The starting design is a 63-residue minibinder with two helices. The first lies along a largely helical, nonpolar face of the target, the tryptophan-rich sensory protein from Chloroflexota.

Target: MKWSSRVSYFLAGACFTNAVPHLIIAATGRRNLTPFGRDSSPGVNLLWSGINFASGYLLVRFADRHTGEDKANGKTWLVPYETGRFCWSLFGVLYAWFTSRSVGSEAKRSLP

Starting design: DIEQTIYIVNFLFSSQSFLRLLIEEAAEEGDDDLAEILEEILEEVEEEFEEALSELVEYIKNN

The two are predicted to dock like this:
């Protein structure tokens, strides 16, 4: 498999996994970090989720066209794809943990 | 705190897929001890996922 295809599957995995939290955040009326602002509105989170889904789809299509492996071996593309999903989802948890810890610390201090 | 739960659900979901891939690779290479260890970890991740998902679902139903 070419490196360009590996990178594309990895990024597709990251995009797809990034789209999910922003979609749920938008659907629940909450605010979160996006490239458009640190505390982006639900509507902006929905937009960012959509961009991630579309980007992930296009990355898969690009990788499929350049690998020649779209039928031959379903496992080969899964390695970079699932690694991208795992790595990016881990960054998401760390982000949320640090963000929640800051808010949680302030809330605990204000409740003597 | 529901924000943490959202990201935890996402992470535990992707972790399951990643572990299943690793288990398959370990089994194909004949490393049955590694595959068994990974399967035990997968069971723990599955349990944690169901707990986190239940919390998220309850939040959505009540809000």
């Amino acid at each position: 498999m070419k490196w360009s295809s590996r990178v594309s599957y990895f990024l597709a995995g990251a995009c797809f996994t990034n789209a999910v939290p922003h979609l749920i955040i938008a659907a629940t009326g909450r605010r979160n970090l996006t490239p458009f602002g640190r505390d982006s509105s639900p509507g902006v989170n929905l937009l960012w989720s959509g961009i991630n889904f579309a980007s992930g789809y296009l990355l898969v299509r690009f990788a499929d066209r350049h690998t020649g492996e779209d039928k031959a071996n379903g496992k080969t593309w899964l390695v970079p794809y699932e690694t991208g999903r795992f790595c990016w989802s881990l960054f998401g948890v760390l982000y949320a943990w640090f963000t929640s810890r800051s808010v949680g610390s302030e809330a605990k201090r204000s409740l003597p | 705190d529901i924000e943490q739960t959202i990201y935890i659900v996402n992470f535990l979901f992707s972790s399951q897929s990643f572990l299943r891939l690793l288990i398959e690779e370990a089994a194909e290479e004949g490393d049955d001890d590694l595959a068994e260890i990974l399967e035990e970890i997968l069971e723990e991740v599955e349990e944690e996922f169901e707990e986190a998902l239940s919390e998220l679902v309850e939040y959505i139903k009540n809000n």

The binder's Tyr7, Phe11 and Phe18 form a row of aromatic contacts, while its Asn10 hydrogen-bonds to the backbone of target Thr17. All structures and effects on binding here are computed, not measured.

Each trial mutates the parent, the best design so far. Mutated residues are the binder's, and the residues they touch are the target's.

What happens on changing glutamate 3 to glutamine and glutamate 28 to leucine? Glu3 only grazes the target, while Glu28 forms a salt bridge with Lys75.

Result: Predicted affinity holds steady, and the parent stays. Gln3 hydrogen-bonds to Asn32, perhaps offsetting the lost salt bridge.

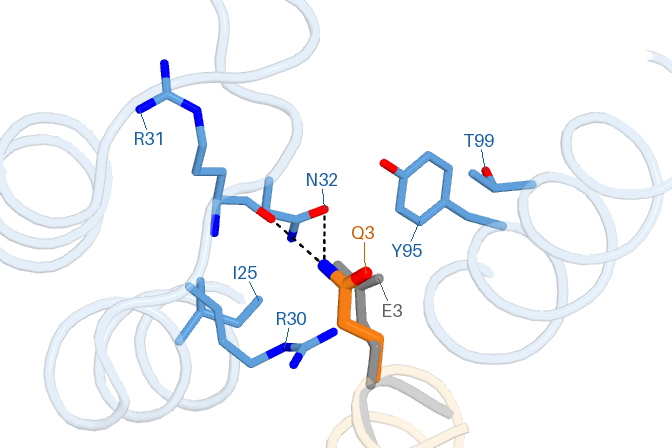
Glutamate 3 (old side chain, gray) to glutamine (new, orange), near target Arg30 and Asn32 (blue). In every panel, a dashed line is a polar contact in that particular model; a bond that most other predictions lack is treated as absent in the text.

What about glutamate 3 to isoleucine with glutamine 4 to leucine? Unlike the loosely placed Glu3, Gln4 rests on Ala96 and Trp97 and hydrogen-bonds to Ser100.

Result: Predicted affinity increases, and this becomes the parent. Ile3 meets Ile25 and Leu4 keeps Ala96 and Trp97, so the pair probably buries more nonpolar surface. Binder Ser14 also switches its hydrogen bond from Ser89 to Thr17.

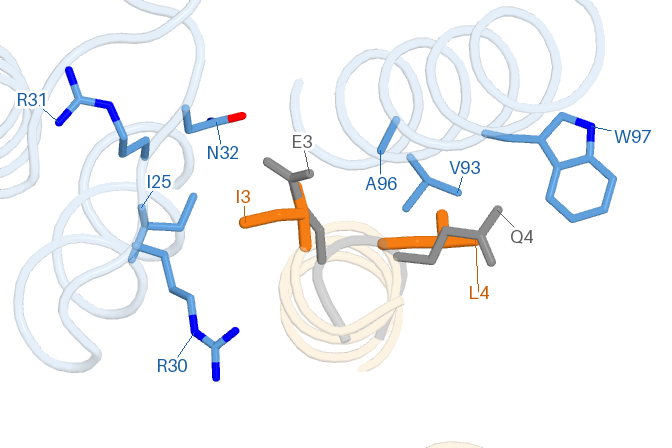
Glutamate 3 to isoleucine and glutamine 4 to leucine, near target Ile25, Ala96 and Trp97.

How do leucine 21 to phenylalanine and glutamate 25 to arginine fare? Leu21 lies against Leu78, Val79 and Glu82, and Glu25 brushes Val79.

Result: Predicted affinity decreases. Phe21 keeps the same partners, but binder Ser14, Ser15 and Phe18 lose contacts, suggesting that the ring nudges the helix.

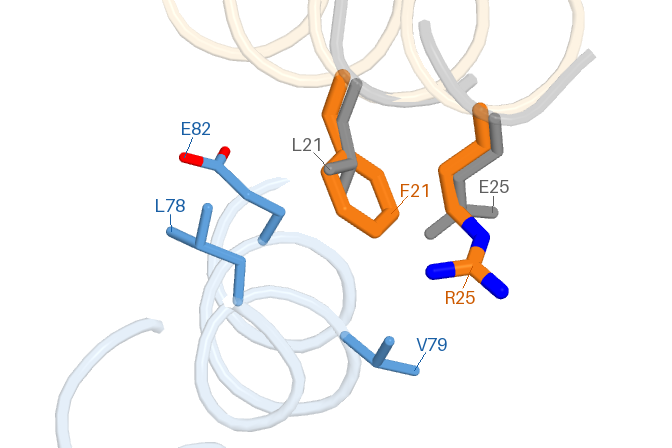
Leucine 21 to phenylalanine and glutamate 25 to arginine, near target Leu78, Val79 and Glu82.

What follows from tyrosine 7 to phenylalanine and asparagine 10 to phenylalanine? Both original residues touch Pro21; Tyr7 hydrogen-bonds to Asn32, and Asn10 to Thr17.

Result: Predicted affinity decreases sharply. Both rings make nonpolar contacts, but those hydrogen bonds vanish. Replacing a small polar anchor with a bulky ring may be the larger cost.

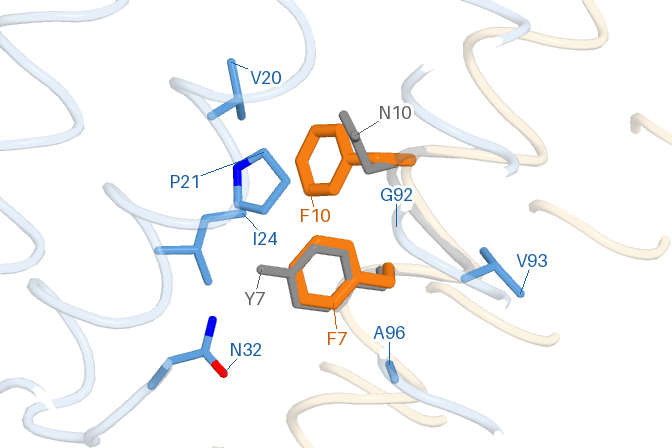
Tyrosine 7 and asparagine 10 to phenylalanine, near target Val20, Pro21 and Asn32.

And tyrosine 7 to glutamine with phenylalanine 18 to tyrosine? Besides bonding to Asn32, Tyr7 covers Pro21, Gly92, Val93 and Ala96, while Phe18 sits on Glu82, Thr83 and Phe86.

Result: Little changes in predicted affinity. Gln7 keeps the packing without the Asn32 bond, and Tyr18 hydrogen-bonds to Thr83. The Asn32 bond seems dispensable or replaceable.

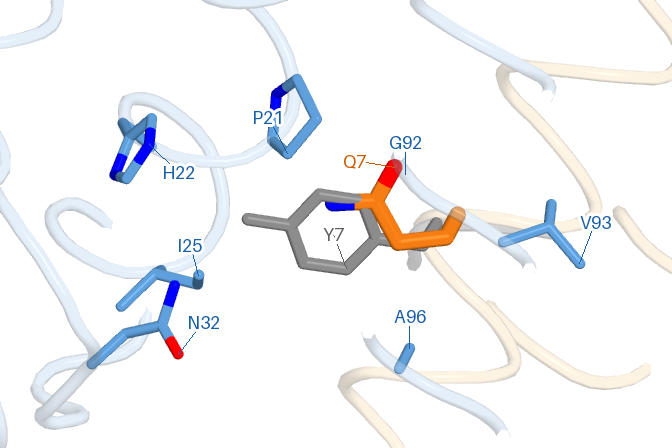
Tyrosine 7 to glutamine, near target Pro21, Asn32 and Val93.

What do phenylalanine 11 to isoleucine and asparagine 63 to tyrosine bring? Phe11 nestles among Phe86, Ser89, Leu90 and Val93, while Asn63 skims Thr28 and Arg30.

Result: There is a large decrease in predicted affinity, although Ile11 keeps the same neighbours and Tyr63 hydrogen-bonds to the Thr28 backbone. A shorter, branched side chain may fill the ring's site poorly.

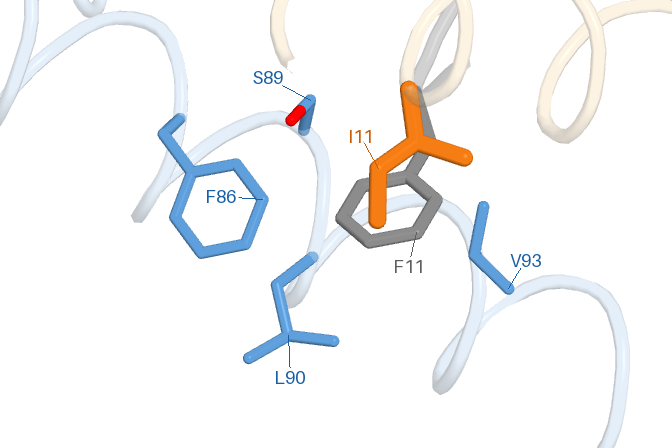
Phenylalanine 11 to isoleucine, near target Phe86, Leu90 and Val93.

How about tyrosine 7 to tryptophan and phenylalanine 18 to valine? Tyr7 reaches from Pro21 to Ala96 and Asn32, and Phe18 covers Glu82, Thr83 and Phe86.

Result: Predicted affinity stays about level. Trp7 trades Asn32 and Ala96 for Trp88 and Ser89, and Val18 lets go of Thr83. Both sites appear adaptable, unless the effects cancel.

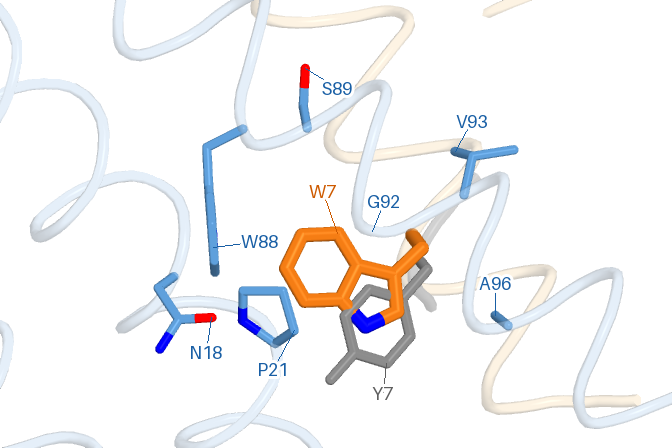
Tyrosine 7 to tryptophan, near target Pro21, Trp88 and Ser89.

What comes of phenylalanine 18 to methionine and leucine 21 to methionine? The original pair lines the target helix from Leu78 to Phe86.

Result: The variant roughly matches the parent in predicted affinity. The methionines keep all the pair's partners except Thr83, probably because they are flexible and still nonpolar.

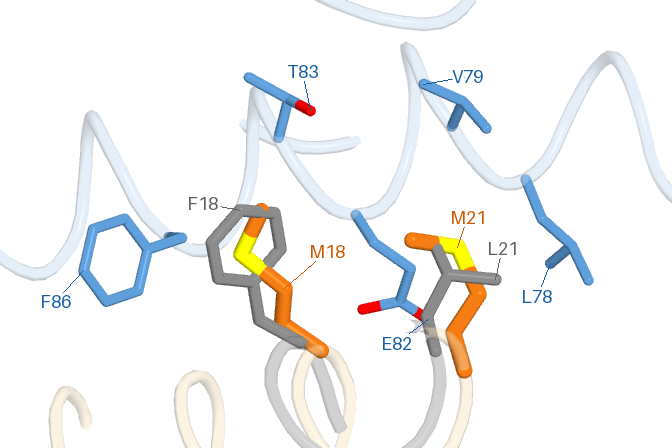
Phenylalanine 18 and leucine 21 to methionine, near target Val79, Glu82 and Phe86.

Where do isoleucine 6 to glutamate and glutamate 24 to lysine lead? Ile6 leans on Pro21, Ile24 and Ile25, and binder Glu24 on Lys75.

Result: Predicted affinity decreases. Glu6 retains only Ile24, and Lys24 hardly reaches Lys75. A carboxylate probably suits the oily patch poorly, and repulsion between the lysines may contribute.

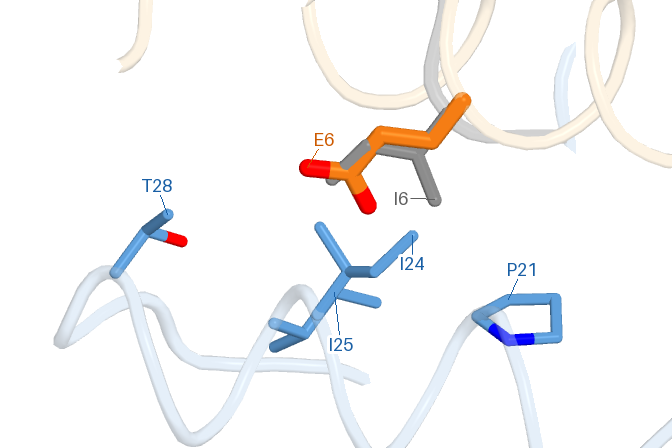
Isoleucine 6 to glutamate, near target Pro21, Ile24 and Ile25.

What of leucine 4 to proline with phenylalanine 11 to tyrosine? Leu4 touches Ala96 and Trp97, and Phe11 fills the site between Phe86 and Val93.

Result: Predicted affinity is essentially preserved. Tyr11 keeps the ring's contacts, while Pro4 merely grazes Ala96. A new salt bridge from binder Asp1 to Arg30 may compensate.

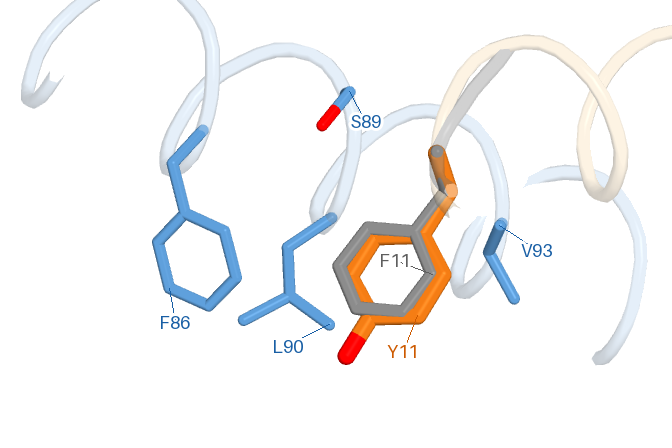
Phenylalanine 11 to tyrosine, near target Phe86, Leu90 and Val93.

How does the design take leucine 4 to tryptophan and isoleucine 60 to valine? Leu4 rests on Ala96 and Trp97, and Ile60, in the second helix, on Thr28.

Result: A decrease in predicted affinity follows. Trp4 adds Val93, while Val60 nearly loses Thr28. Either the extra bulk or the loosened contact could be responsible.

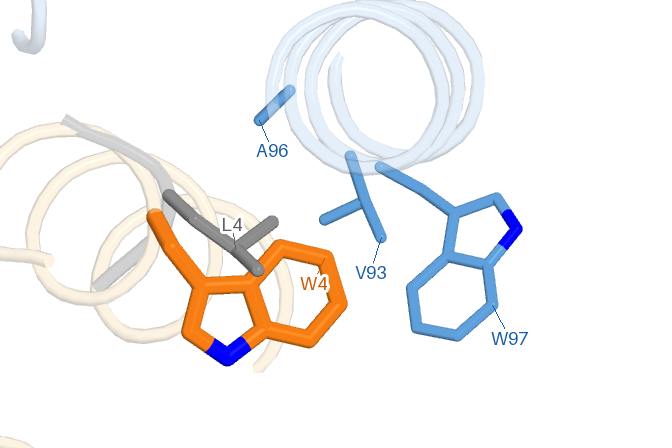
Leucine 4 to tryptophan, near target Val93, Ala96 and Trp97.

What happens with isoleucine 6 to leucine and leucine 21 to valine? Ile6 meets Pro21, Ile24 and Ile25, and Leu21 meets Leu78, Val79 and Glu82.

Result: Predicted affinity scarcely moves. Leu6 keeps its patch and Val21 gives up Leu78, so nonpolar character may matter more here than exact shape.

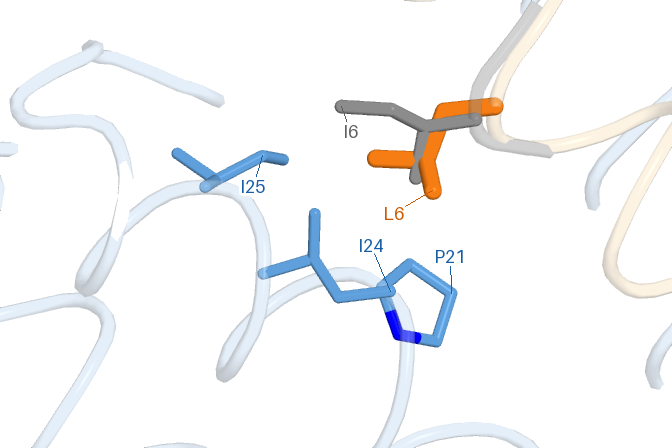
Isoleucine 6 to leucine, near target Pro21, Ile24 and Ile25.

And phenylalanine 13 to leucine with serine 14 to glycine? Phe13 brushes Arg85, while Ser14 lies against it and hydrogen-bonds to Thr17.

Result: Predicted affinity decreases. Leu13 stays peripheral, and Gly14 makes only faint contact. Glycine may leave a gap or loosen the helix.

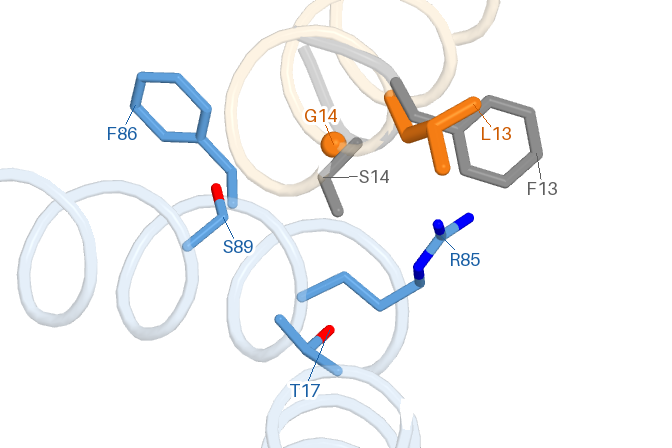
Phenylalanine 13 to leucine and serine 14 to glycine, near target Thr17 and Arg85.

What about serine 14 to alanine with glutamate 44 to glycine? Ser14 engages Thr17 and Arg85, whereas Glu44 has no lasting target partner.

Result: Predicted affinity is about the same. Ala14 keeps Arg85 without the Thr17 bond, suggesting that packing or helix stability matters more than the hydroxyl.

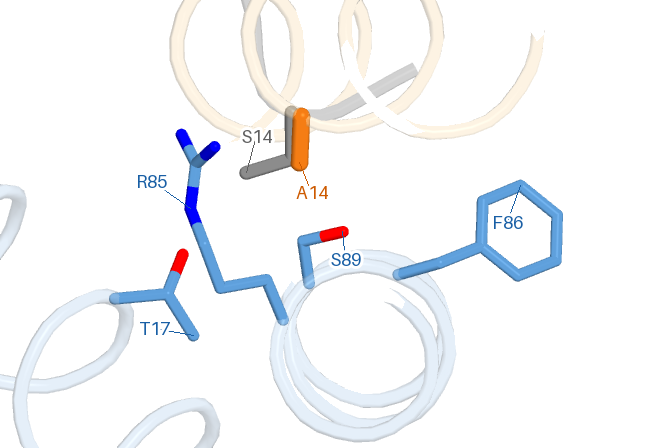
Serine 14 to alanine, near target Thr17 and Arg85.

How do isoleucine 8 to lysine and glutamate 24 to serine fare? Ile8 touches Val93, and Glu24 touches Lys75.

Result: Predicted affinity increases, and both mutations pass into the parent. Each new residue only skims the old partner, while binder Tyr59 gains a hydrogen bond to Arg30. The local contacts do not explain the gain.

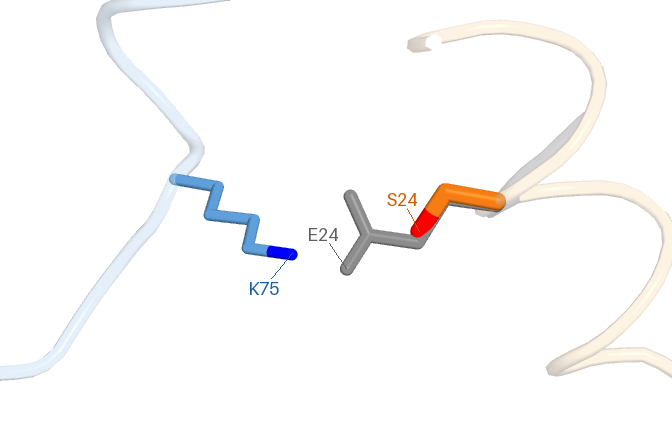
Glutamate 24 to serine, near target Lys75.

What follows from glutamate 44 to glycine and valine 57 to isoleucine? Both sit in the second helix without persistent target contacts.

Result: No clear change in predicted affinity appears, probably because neither replacement engages the target.

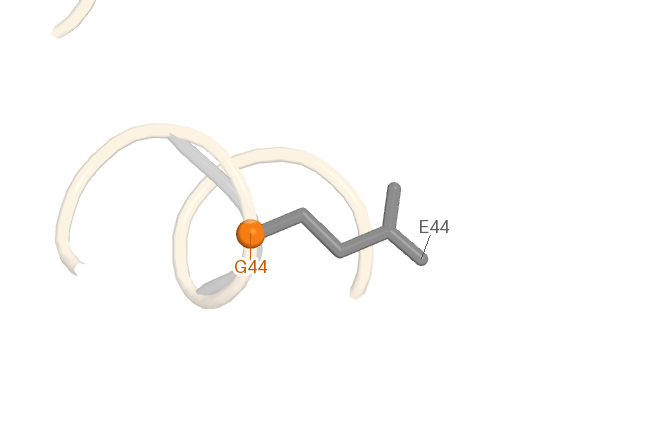
Glutamate 44 to glycine, with no target residue close enough to draw.

What comes of tyrosine 7 to lysine with phenylalanine 11 to isoleucine? Tyr7 spans Pro21, Ile25, Gly92, Val93 and Ala96 and bonds to Asn32, while Phe11 sits between Phe86 and Val93.

Result: Predicted affinity decreases steeply. Lys7 holds only Gly92 and Val93, and Ile11 again keeps its neighbours. Both trials containing Ile11 fare badly, which casts suspicion on it, though neither isolates it.

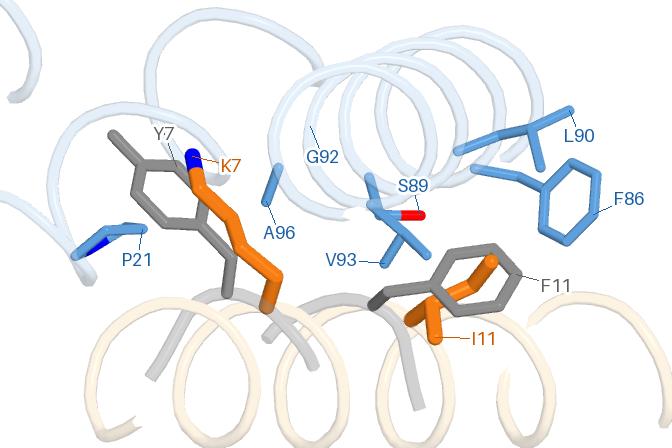
Tyrosine 7 to lysine and phenylalanine 11 to isoleucine, near target Pro21, Phe86 and Val93.

The best design overall has higher predicted affinity than the start and a confidently modelled interface. It carries glutamate 3 to isoleucine, glutamine 4 to leucine, isoleucine 8 to lysine and glutamate 24 to serine.

Final design: DIILTIYKVNFLFSSQSFLRLLISEAAEEGDDDLAEILEEILEEVEEEFEEALSELVEYIKNN

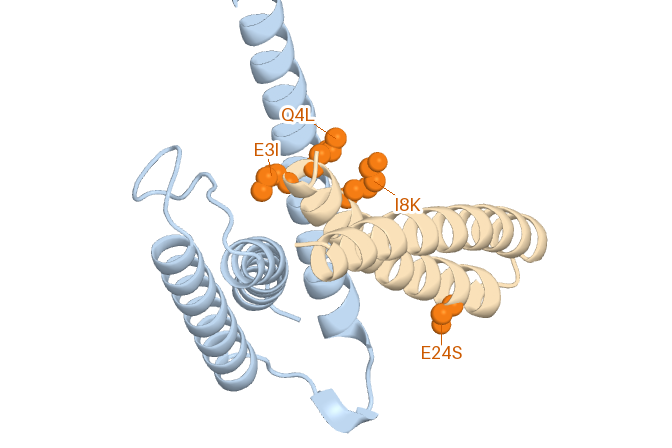
The final complex, with the target pale blue, the binder pale orange and the mutated side chains as orange spheres.

The predictions favor a helix with a mostly nonpolar face and a small polar centre, though paired mutations make each assignment an inference. Binder positions 3, 4 and 6 suit medium aliphatic side chains against target Pro21, Ile24, Ile25, Ala96 and Trp97. The core favors an aromatic ring at 11, asparagine at 10 to bond with target Thr17, and serine or alanine at 14. Position 7 accepts tyrosine, tryptophan or glutamine, 18 takes varied hydrophobic residues, and 21 takes leucine, methionine or valine. Salt bridges to target Lys75 appear unnecessary. The predictions disfavor designs with charge at 6 or 7, bulky rings at 4, 10 or 21, isoleucine at 11, or glycine at 14.